The target is a plasmid stabilisation system protein from Pasteurellaceae, possibly a single domain of it: MPKSWELSLTARSNVIEILQSVEDYTGHWLSAVSLWEQLQNKLDLIAFMPTIGRRREDGTLETFCRNYRIVYEIHLEKVYIITIIHSRRLYPRPS

The starting binder is a nanobody (VHH), numbered sequentially rather than by an antibody scheme: EVQLVESGGGVVQPGGSLRLSCVASRITKSIYIMAWYRQTPGNQRDWLATIFDKDRLTYADSVKGRFTVSRDNAKNTVYLQMNSLRPEDTALYYCRDFIYDYWGQGTLVTVSS

This is the structural model for those sequences.
Amino acid sequence: MPKSWELSLTARSNVIEILQSVEDYTGHWLSAVSLWEQLQNKLDLIAFMPTIGRRREDGTLETFCRNYRIVYEIHLEKVYIITIIHSRRLYPRPS
Amino acid sequence: EVQLVESGGGVVQPGGSLRLSCVASRITKSIYIMAWYRQTPGNQRDWLATIFDKDRLTYADSVKGRFTVSRDNAKNTVYLQMNSLRPEDTALYYCRDFIYDYWGQGTLVTVSS
Repeated sequence: MPKSWELSLTARSNVIEILQSVEDYTGHWLSAVSLWEQLQNKLDLIAFMPTIGRRREDGTLETFCRNYRIVYEIHLEKVYIITIIHSRRLYPRPS
Repeated sequence: EVQLVESGGGVVQPGGSLRLSCVASRITKSIYIMAWYRQTPGNQRDWLATIFDKDRLTYADSVKGRFTVSRDNAKNTVYLQMNSLRPEDTALYYCRDFIYDYWGQGTLVTVSS
């Protein structure tokens, strides 16, 4: 069944920071729009075919879009997105 | 599910001002990134302005200095203050929840002498 995706509070903050950074760095809203379109397409794909991700040791799944790691869980009716971070950043983050 | 409703459109003379509102209803989620667009017949929707969380704003060059975006989180409302209106500002104006891609139905602004 086609499923929806939902962002956790952490993932929402991640997306906001990523889009703000892209707009700040490039000076172009269209660059942020383009990135978000690609991320949304990937999130839609994850919701449609949740098993495309690699299972992590903690039982969550991960996949990538451009240079961003997307960590998620499969729920009954939706995919729950736990975090979206640049792939070169440590995850889980060191304390 | 979010439902967005724009209001405040109307007829105004060149040089006039209007304030548009975009109210988000049925909110179980905060509005984080909201954008304003406008559309004339036969054309694509044109981006005008975006408000991020923490009041970061960005504007299209065509409206910078004339249009201002603000928000009232207590009312789940985003505003577009339009000043120094010109006939070319005549359009259907939309707000958009950028993260979840919800759009309102639009509010018509007509600037005519």

The site lies on the target's helices, where Val15, Ile16, Leu19, Trp29, Val33 and Trp36 offer hydrophobic surface alongside the polar or charged Arg12, Ser13, Gln20, Glu23, Asp24 and Gln40. The nanobody meets it with its three binding loops, CDR1 to CDR3, and its framework residue Trp47. All structures and binding effects here are computed predictions, not experimental findings. Each design is built on the current lead and compared with it, beginning with the starting sequence.

Which word fits the predicted binding of L57A, stronger or weaker? Stronger. Neither leucine nor alanine at this CDR2 position keeps steady contact with the target, so the benefit is probably indirect. Elsewhere, binder Thr58 comes to rest against target Trp29, and binder Tyr100 gains a hydrogen bond to the backbone of target Leu7. L57A is carried forward.

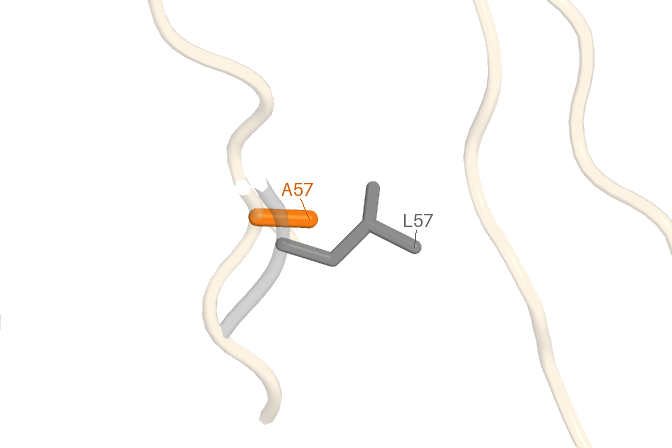
L57A is shown with no target residue near enough to draw; close-ups use gray for the old side chain, orange for the new and blue for the target. Here and below, any dashes link polar atoms that lie close in one sampled model; the discussion ignores those that don't recur across predictions.

Does Y100F damage predicted binding? It doesn't; binding is about the same. In CDR3, Tyr100 touches target Trp5 and hydrogen-bonds to target Arg12 and the Leu7 backbone. Phenylalanine, lacking the hydroxyl, simply lies against Arg12. Binder Ile33 also gains contact with target Trp29, while binder Phe52 loses target Leu19. The tyrosine's hydrogen bonds seem to bring little net benefit, and the current lead stays.

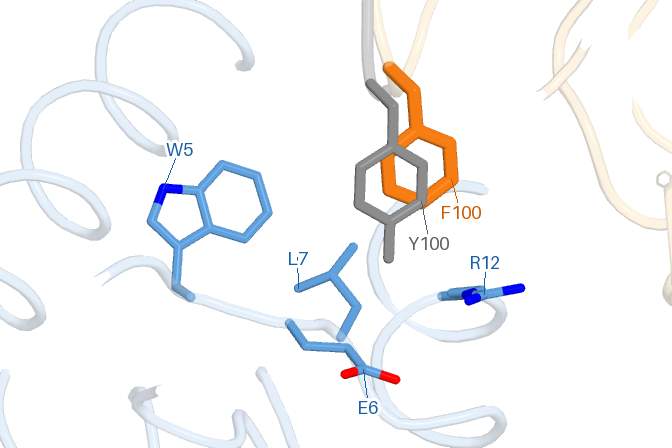
Y100F is shown with target Trp5, Glu6, Leu7 and Arg12.

Is D53N expected to keep, gain or lose binding? It is likely to lose a great deal. Asp53 in CDR2 makes a backbone hydrogen bond with target Gln20, whereas the asparagine design cannot be placed reliably on the target. The mutation removes a charge but preserves the backbone and roughly the shape, so the old contact does not explain the loss.

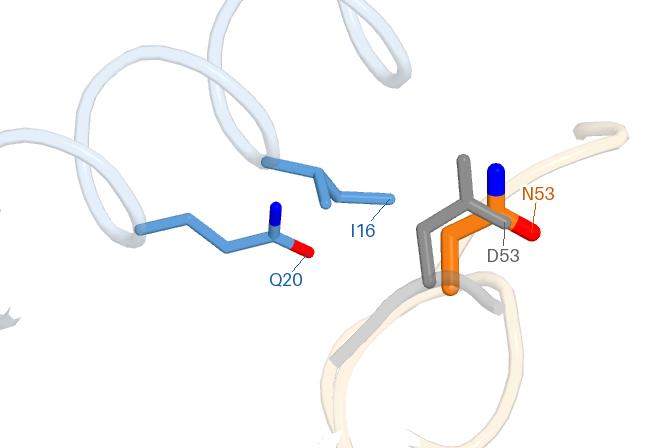
D53N is overlaid on the earlier pose, beside target Ile16 and Gln20.

Is I33L likely to strengthen binding? No, it is predicted to weaken it sharply. Ile33 in CDR1 nestles against target Ile16 and Leu19, and with leucine no dependable binding arrangement emerges. The two side chains are similarly hydrophobic but branch at different carbons, which suggests that this patch is sensitive to shape.

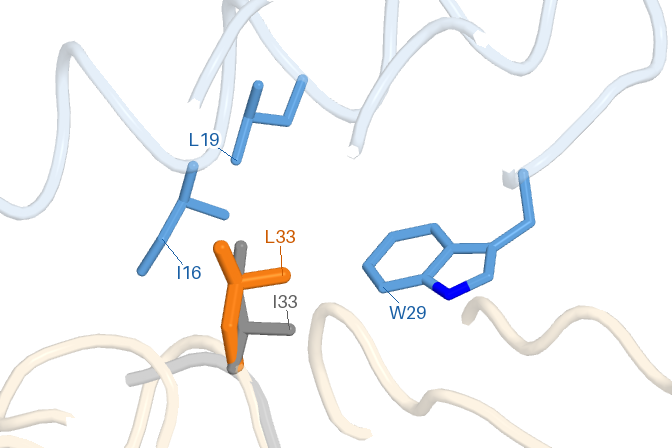
I33L is overlaid on the earlier pose, beside target Ile16, Leu19 and Trp29.

Does Y32V make modelled binding stronger or weaker? Neither; it is about equal. Tyr32 in CDR1 only grazes target Arg12 and Ile16, while the smaller valine sits against both. The aromatic ring appears dispensable, but the closer packing brings no clear advantage, and the mutation is not kept.

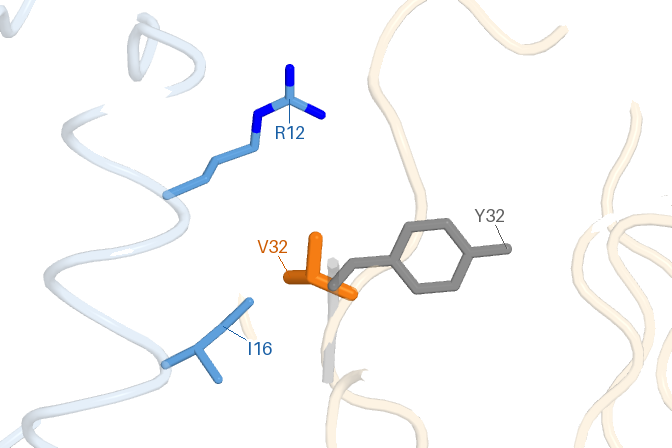
Y32V is shown with target Arg12 and Ile16.

Does Y32T harm computed binding? It doesn't; binding improves. Where tyrosine brushes target Arg12 and Ile16, threonine keeps only a light touch on Ile16. Binder Thr58 also loses target Trp29, and binder Tyr100 loses target Trp5, so the contacts do not account for the gain. Since the similarly sized valine is neutral, threonine's hydroxyl may suit a partly exposed position. Y32T joins L57A in the current lead.

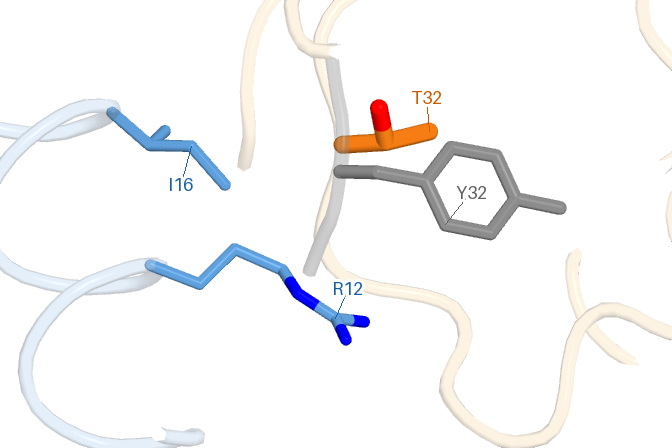
Y32T is shown with target Arg12 and Ile16.

Should we expect T58S to keep, gain or lose binding? It is likely to lose binding. Thr58 in CDR2 rests against target Glu23 and hydrogen-bonds to it, and serine does the same. The contacts leave the difference unexplained, although threonine's extra methyl group may help hold the hydroxyl in position.

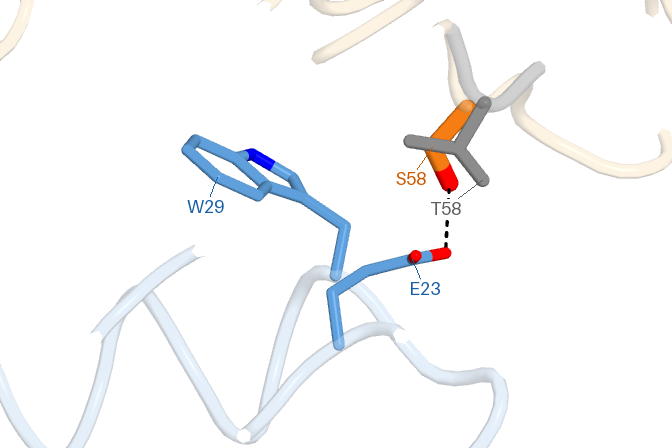
T58S is shown with target Glu23 and Trp29.

Are T32M and I99F together likely to strengthen binding? No, the prediction is far weaker. In CDR1, Met32 gives up threonine's faint contact with target Ile16. In CDR3, Ile99 lies against target Trp36, but Phe99 instead meets target Leu7, Arg12 and Ile16, with a backbone-to-backbone hydrogen bond to Leu7.

The whole pose shifts. Binder Phe52 gains target Val33 and Trp36, and binder Arg56 gains target Trp29, but binder Ile33 leaves target Ile16 and Leu19, and binder Trp47 leaves Trp29. The new contacts apparently fail to replace the original hydrophobic fit, though neither mutation can be blamed alone.

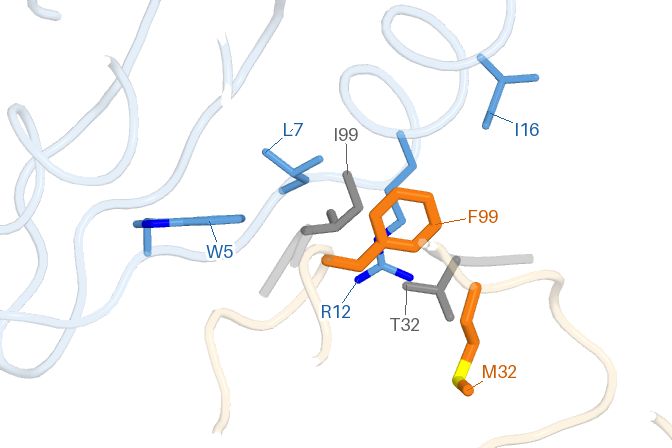
T32M and I99F are shown with target Trp5, Leu7, Arg12 and Ile16, with the earlier binder overlaid on this design's pose.

Stronger or weaker: what is predicted for F52M? Much weaker. Phe52 in CDR2 spans target Gln20, Glu23 and Trp29, while methionine reaches only Gln20 and Trp29. Binder Thr58 trades its packing against Glu23 for Trp29. New hydrogen bonds, from binder Thr50 to target Trp29 and from the binder's Ile99 backbone to target Gln40, do not rescue the design. A flat, rigid ring probably fills this space better than a flexible chain.

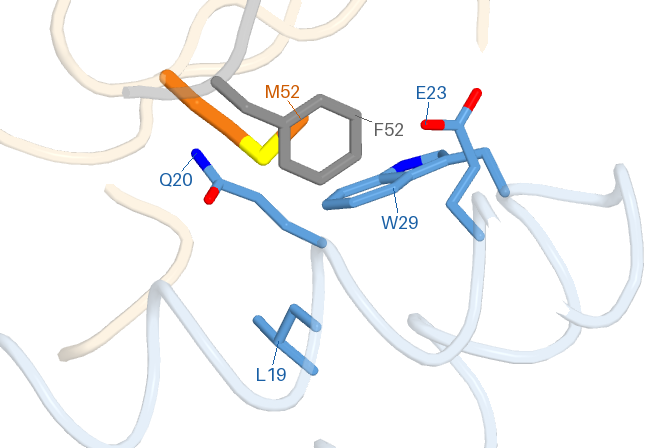
F52M is shown with target Leu19, Gln20, Glu23 and Trp29.

Does combining I33W with I99L damage predicted binding? It does; binding suffers badly, and no trustworthy pose is found. In the current lead, Ile33 fits against target Ile16, Leu19 and Trp29, and Ile99 against target Trp36. Tryptophan may be too bulky for a position that already rejects leucine, but the effects of the two mutations cannot be separated.

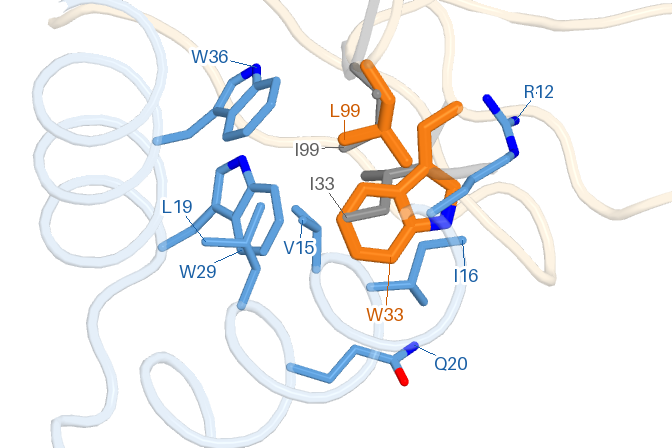
I33W and I99L are shown with target residues including Ile16, Leu19, Trp29 and Trp36.

Is F98Y expected to keep, gain or lose binding? A large loss is expected. Phe98 in CDR3 sits among target Leu19, Trp29, Val33 and Trp36, with a backbone hydrogen bond to Trp36. The tyrosine design has no convincing placement. Its added hydroxyl would probably crowd this hydrophobic pocket, or be buried there without a good hydrogen-bonding partner.

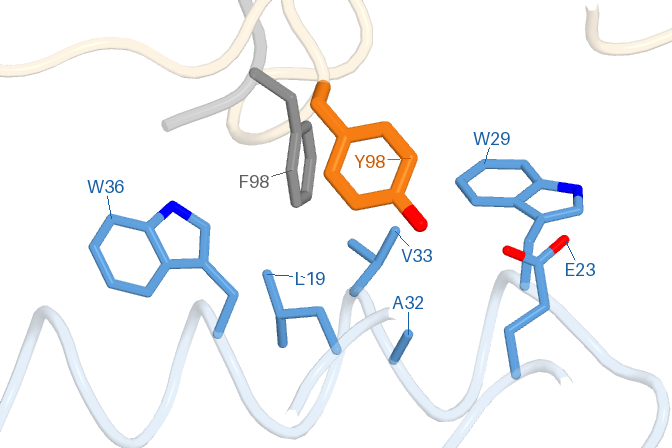
F98Y is shown with target Leu19, Glu23, Trp29, Ala32, Val33 and Trp36.

Is the pair F52N and R56D likely to strengthen binding? No, it is predicted to weaken it severely, leaving the pose uncertain. Asparagine removes the CDR2 ring that covers target Gln20, Glu23 and Trp29. In the same loop, Arg56 lies along target Gln20 and forms a salt bridge with target Asp24, so aspartate would bring negative charge to an acidic patch. Either change could plausibly hurt.

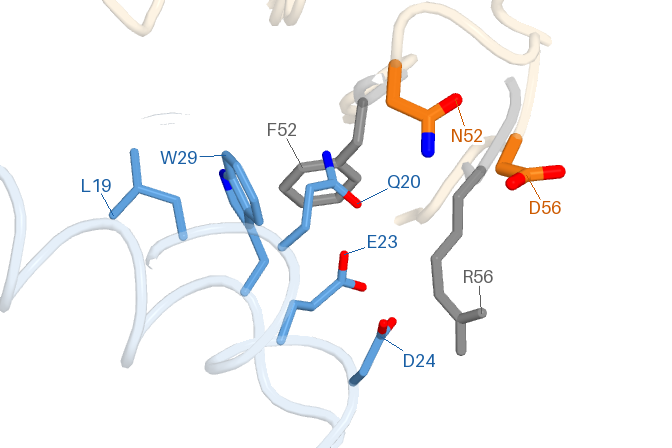
F52N and R56D are shown with target Leu19, Gln20, Glu23, Asp24 and Trp29.

Which describes the computed binding of F52R, stronger or weaker? Weaker, by a wide margin. Arginine might seem a match for target Glu23, but it replaces the ring's packing against target Gln20, Glu23 and Trp29, and the design finds no reliable pose. Taken with the methionine and asparagine designs, this suggests that position 52 needs an aromatic surface.

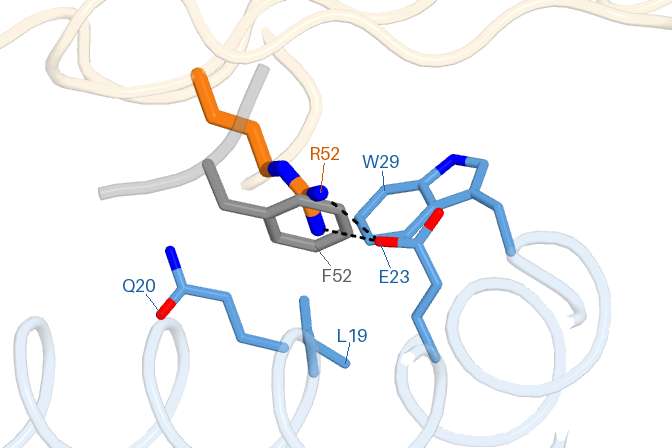
F52R is shown with target Leu19, Gln20, Glu23 and Trp29.

Does T50F hurt modelled binding? It does, and greatly. Both threonine and phenylalanine at this CDR2 position touch target Trp29. With the larger residue, however, binder Phe98 loses Trp29 and binder Arg56 loses target Gln20. The new ring probably crowds a space that its neighbours already fill well.

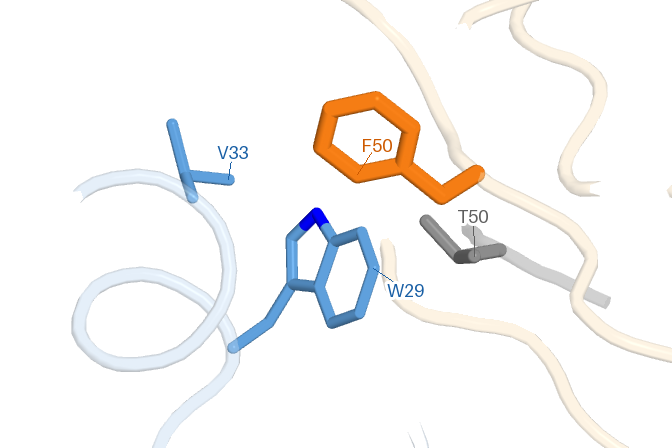
T50F is shown with target Trp29 and Val33.

Are I31L and D53N together expected to keep, gain or lose binding? They are likely to gain binding. In CDR1, Ile31 contacts target Ile16, whereas Leu31 lies against target Arg12. In CDR2, Asp53 skims target Gln20, whereas Asn53 settles against Ile16.

D53N alone fares very poorly in the earlier design that has Tyr32 and Ile31, so its effect seems to depend on its surroundings. Perhaps Leu31 leaves room for it at target Ile16, but no design isolates I31L, so the credit belongs to the pair. Both mutations enter the current lead.

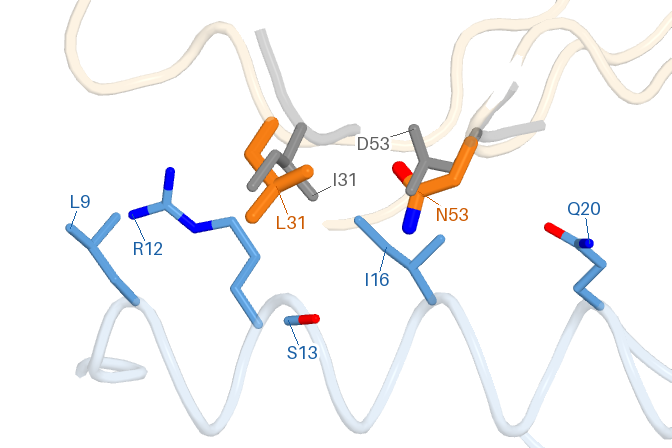
I31L and D53N are shown with target Leu9, Arg12, Ser13, Ile16 and Gln20.

Is Y100D likely to strengthen binding? Yes, that is the prediction. Tyr100 in CDR3 touches and hydrogen-bonds to target Arg12, and aspartate replaces this with a salt bridge. Neighbouring binder Ile99 also gains contact with target Arg12 and Ile16. Since phenylalanine at position 100 changes little, the benefit plausibly comes from complementary charge, perhaps helped by the smaller size. Y100D is kept.

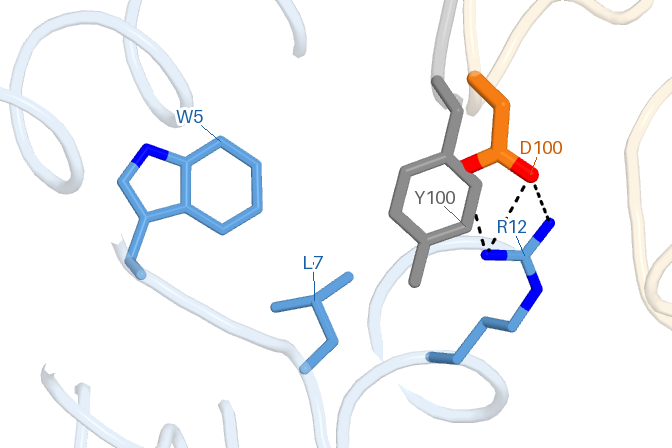
Y100D is shown with target Trp5, Leu7 and Arg12.

The best design overall carries I31L, Y32T, D53N, L57A and Y100D, has a confidently modelled interface, and is predicted to bind far better than the start: EVQLVESGGGVVQPGGSLRLSCVASRITKSLTIMAWYRQTPGNQRDWLATIFNKDRATYADSVKGRFTVSRDNAKNTVYLQMNSLRPEDTALYYCRDFIDDYWGQGTLVTVSS

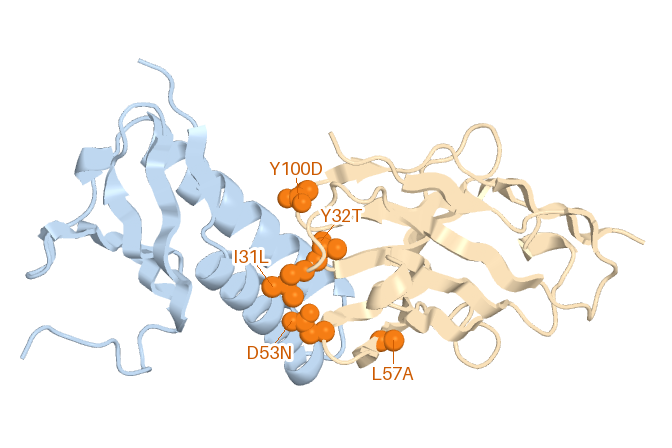
The final complex is shown with the target in pale blue, the binder in pale orange and the side chains that differ from the start as orange spheres.

For this target, the predictions favor a closely fitted hydrophobic core. Binder Phe98 sits among target Leu19, Trp29, Val33 and Trp36, binder Ile33 covers target Ile16, Leu19 and Trp29, and binder Ile99 reaches target Arg12, Ile16 and Trp36. Binder Trp47, a small Thr50 and an aromatic Phe52 complete the packing around Trp29.

Around that core, they favor complementary polar groups: binder Arg56 facing target Glu23 and Asp24, binder Thr58 hydrogen-bonding to Glu23, and binder Asp100 paired with target Arg12. The predicted gains come from outside the core, through that acidic residue, a small polar Thr32, a small Ala57, and Leu31 together with Asn53.

The predictions argue against extra bulk at binder position 50, altered branching at 33, a hydroxyl on the ring at 98, loss of the ring at 52 and trimming Thr58 to serine. Reversing the charge at 56 and replacing Ile99 also look risky, although those mutations appear only in pairs.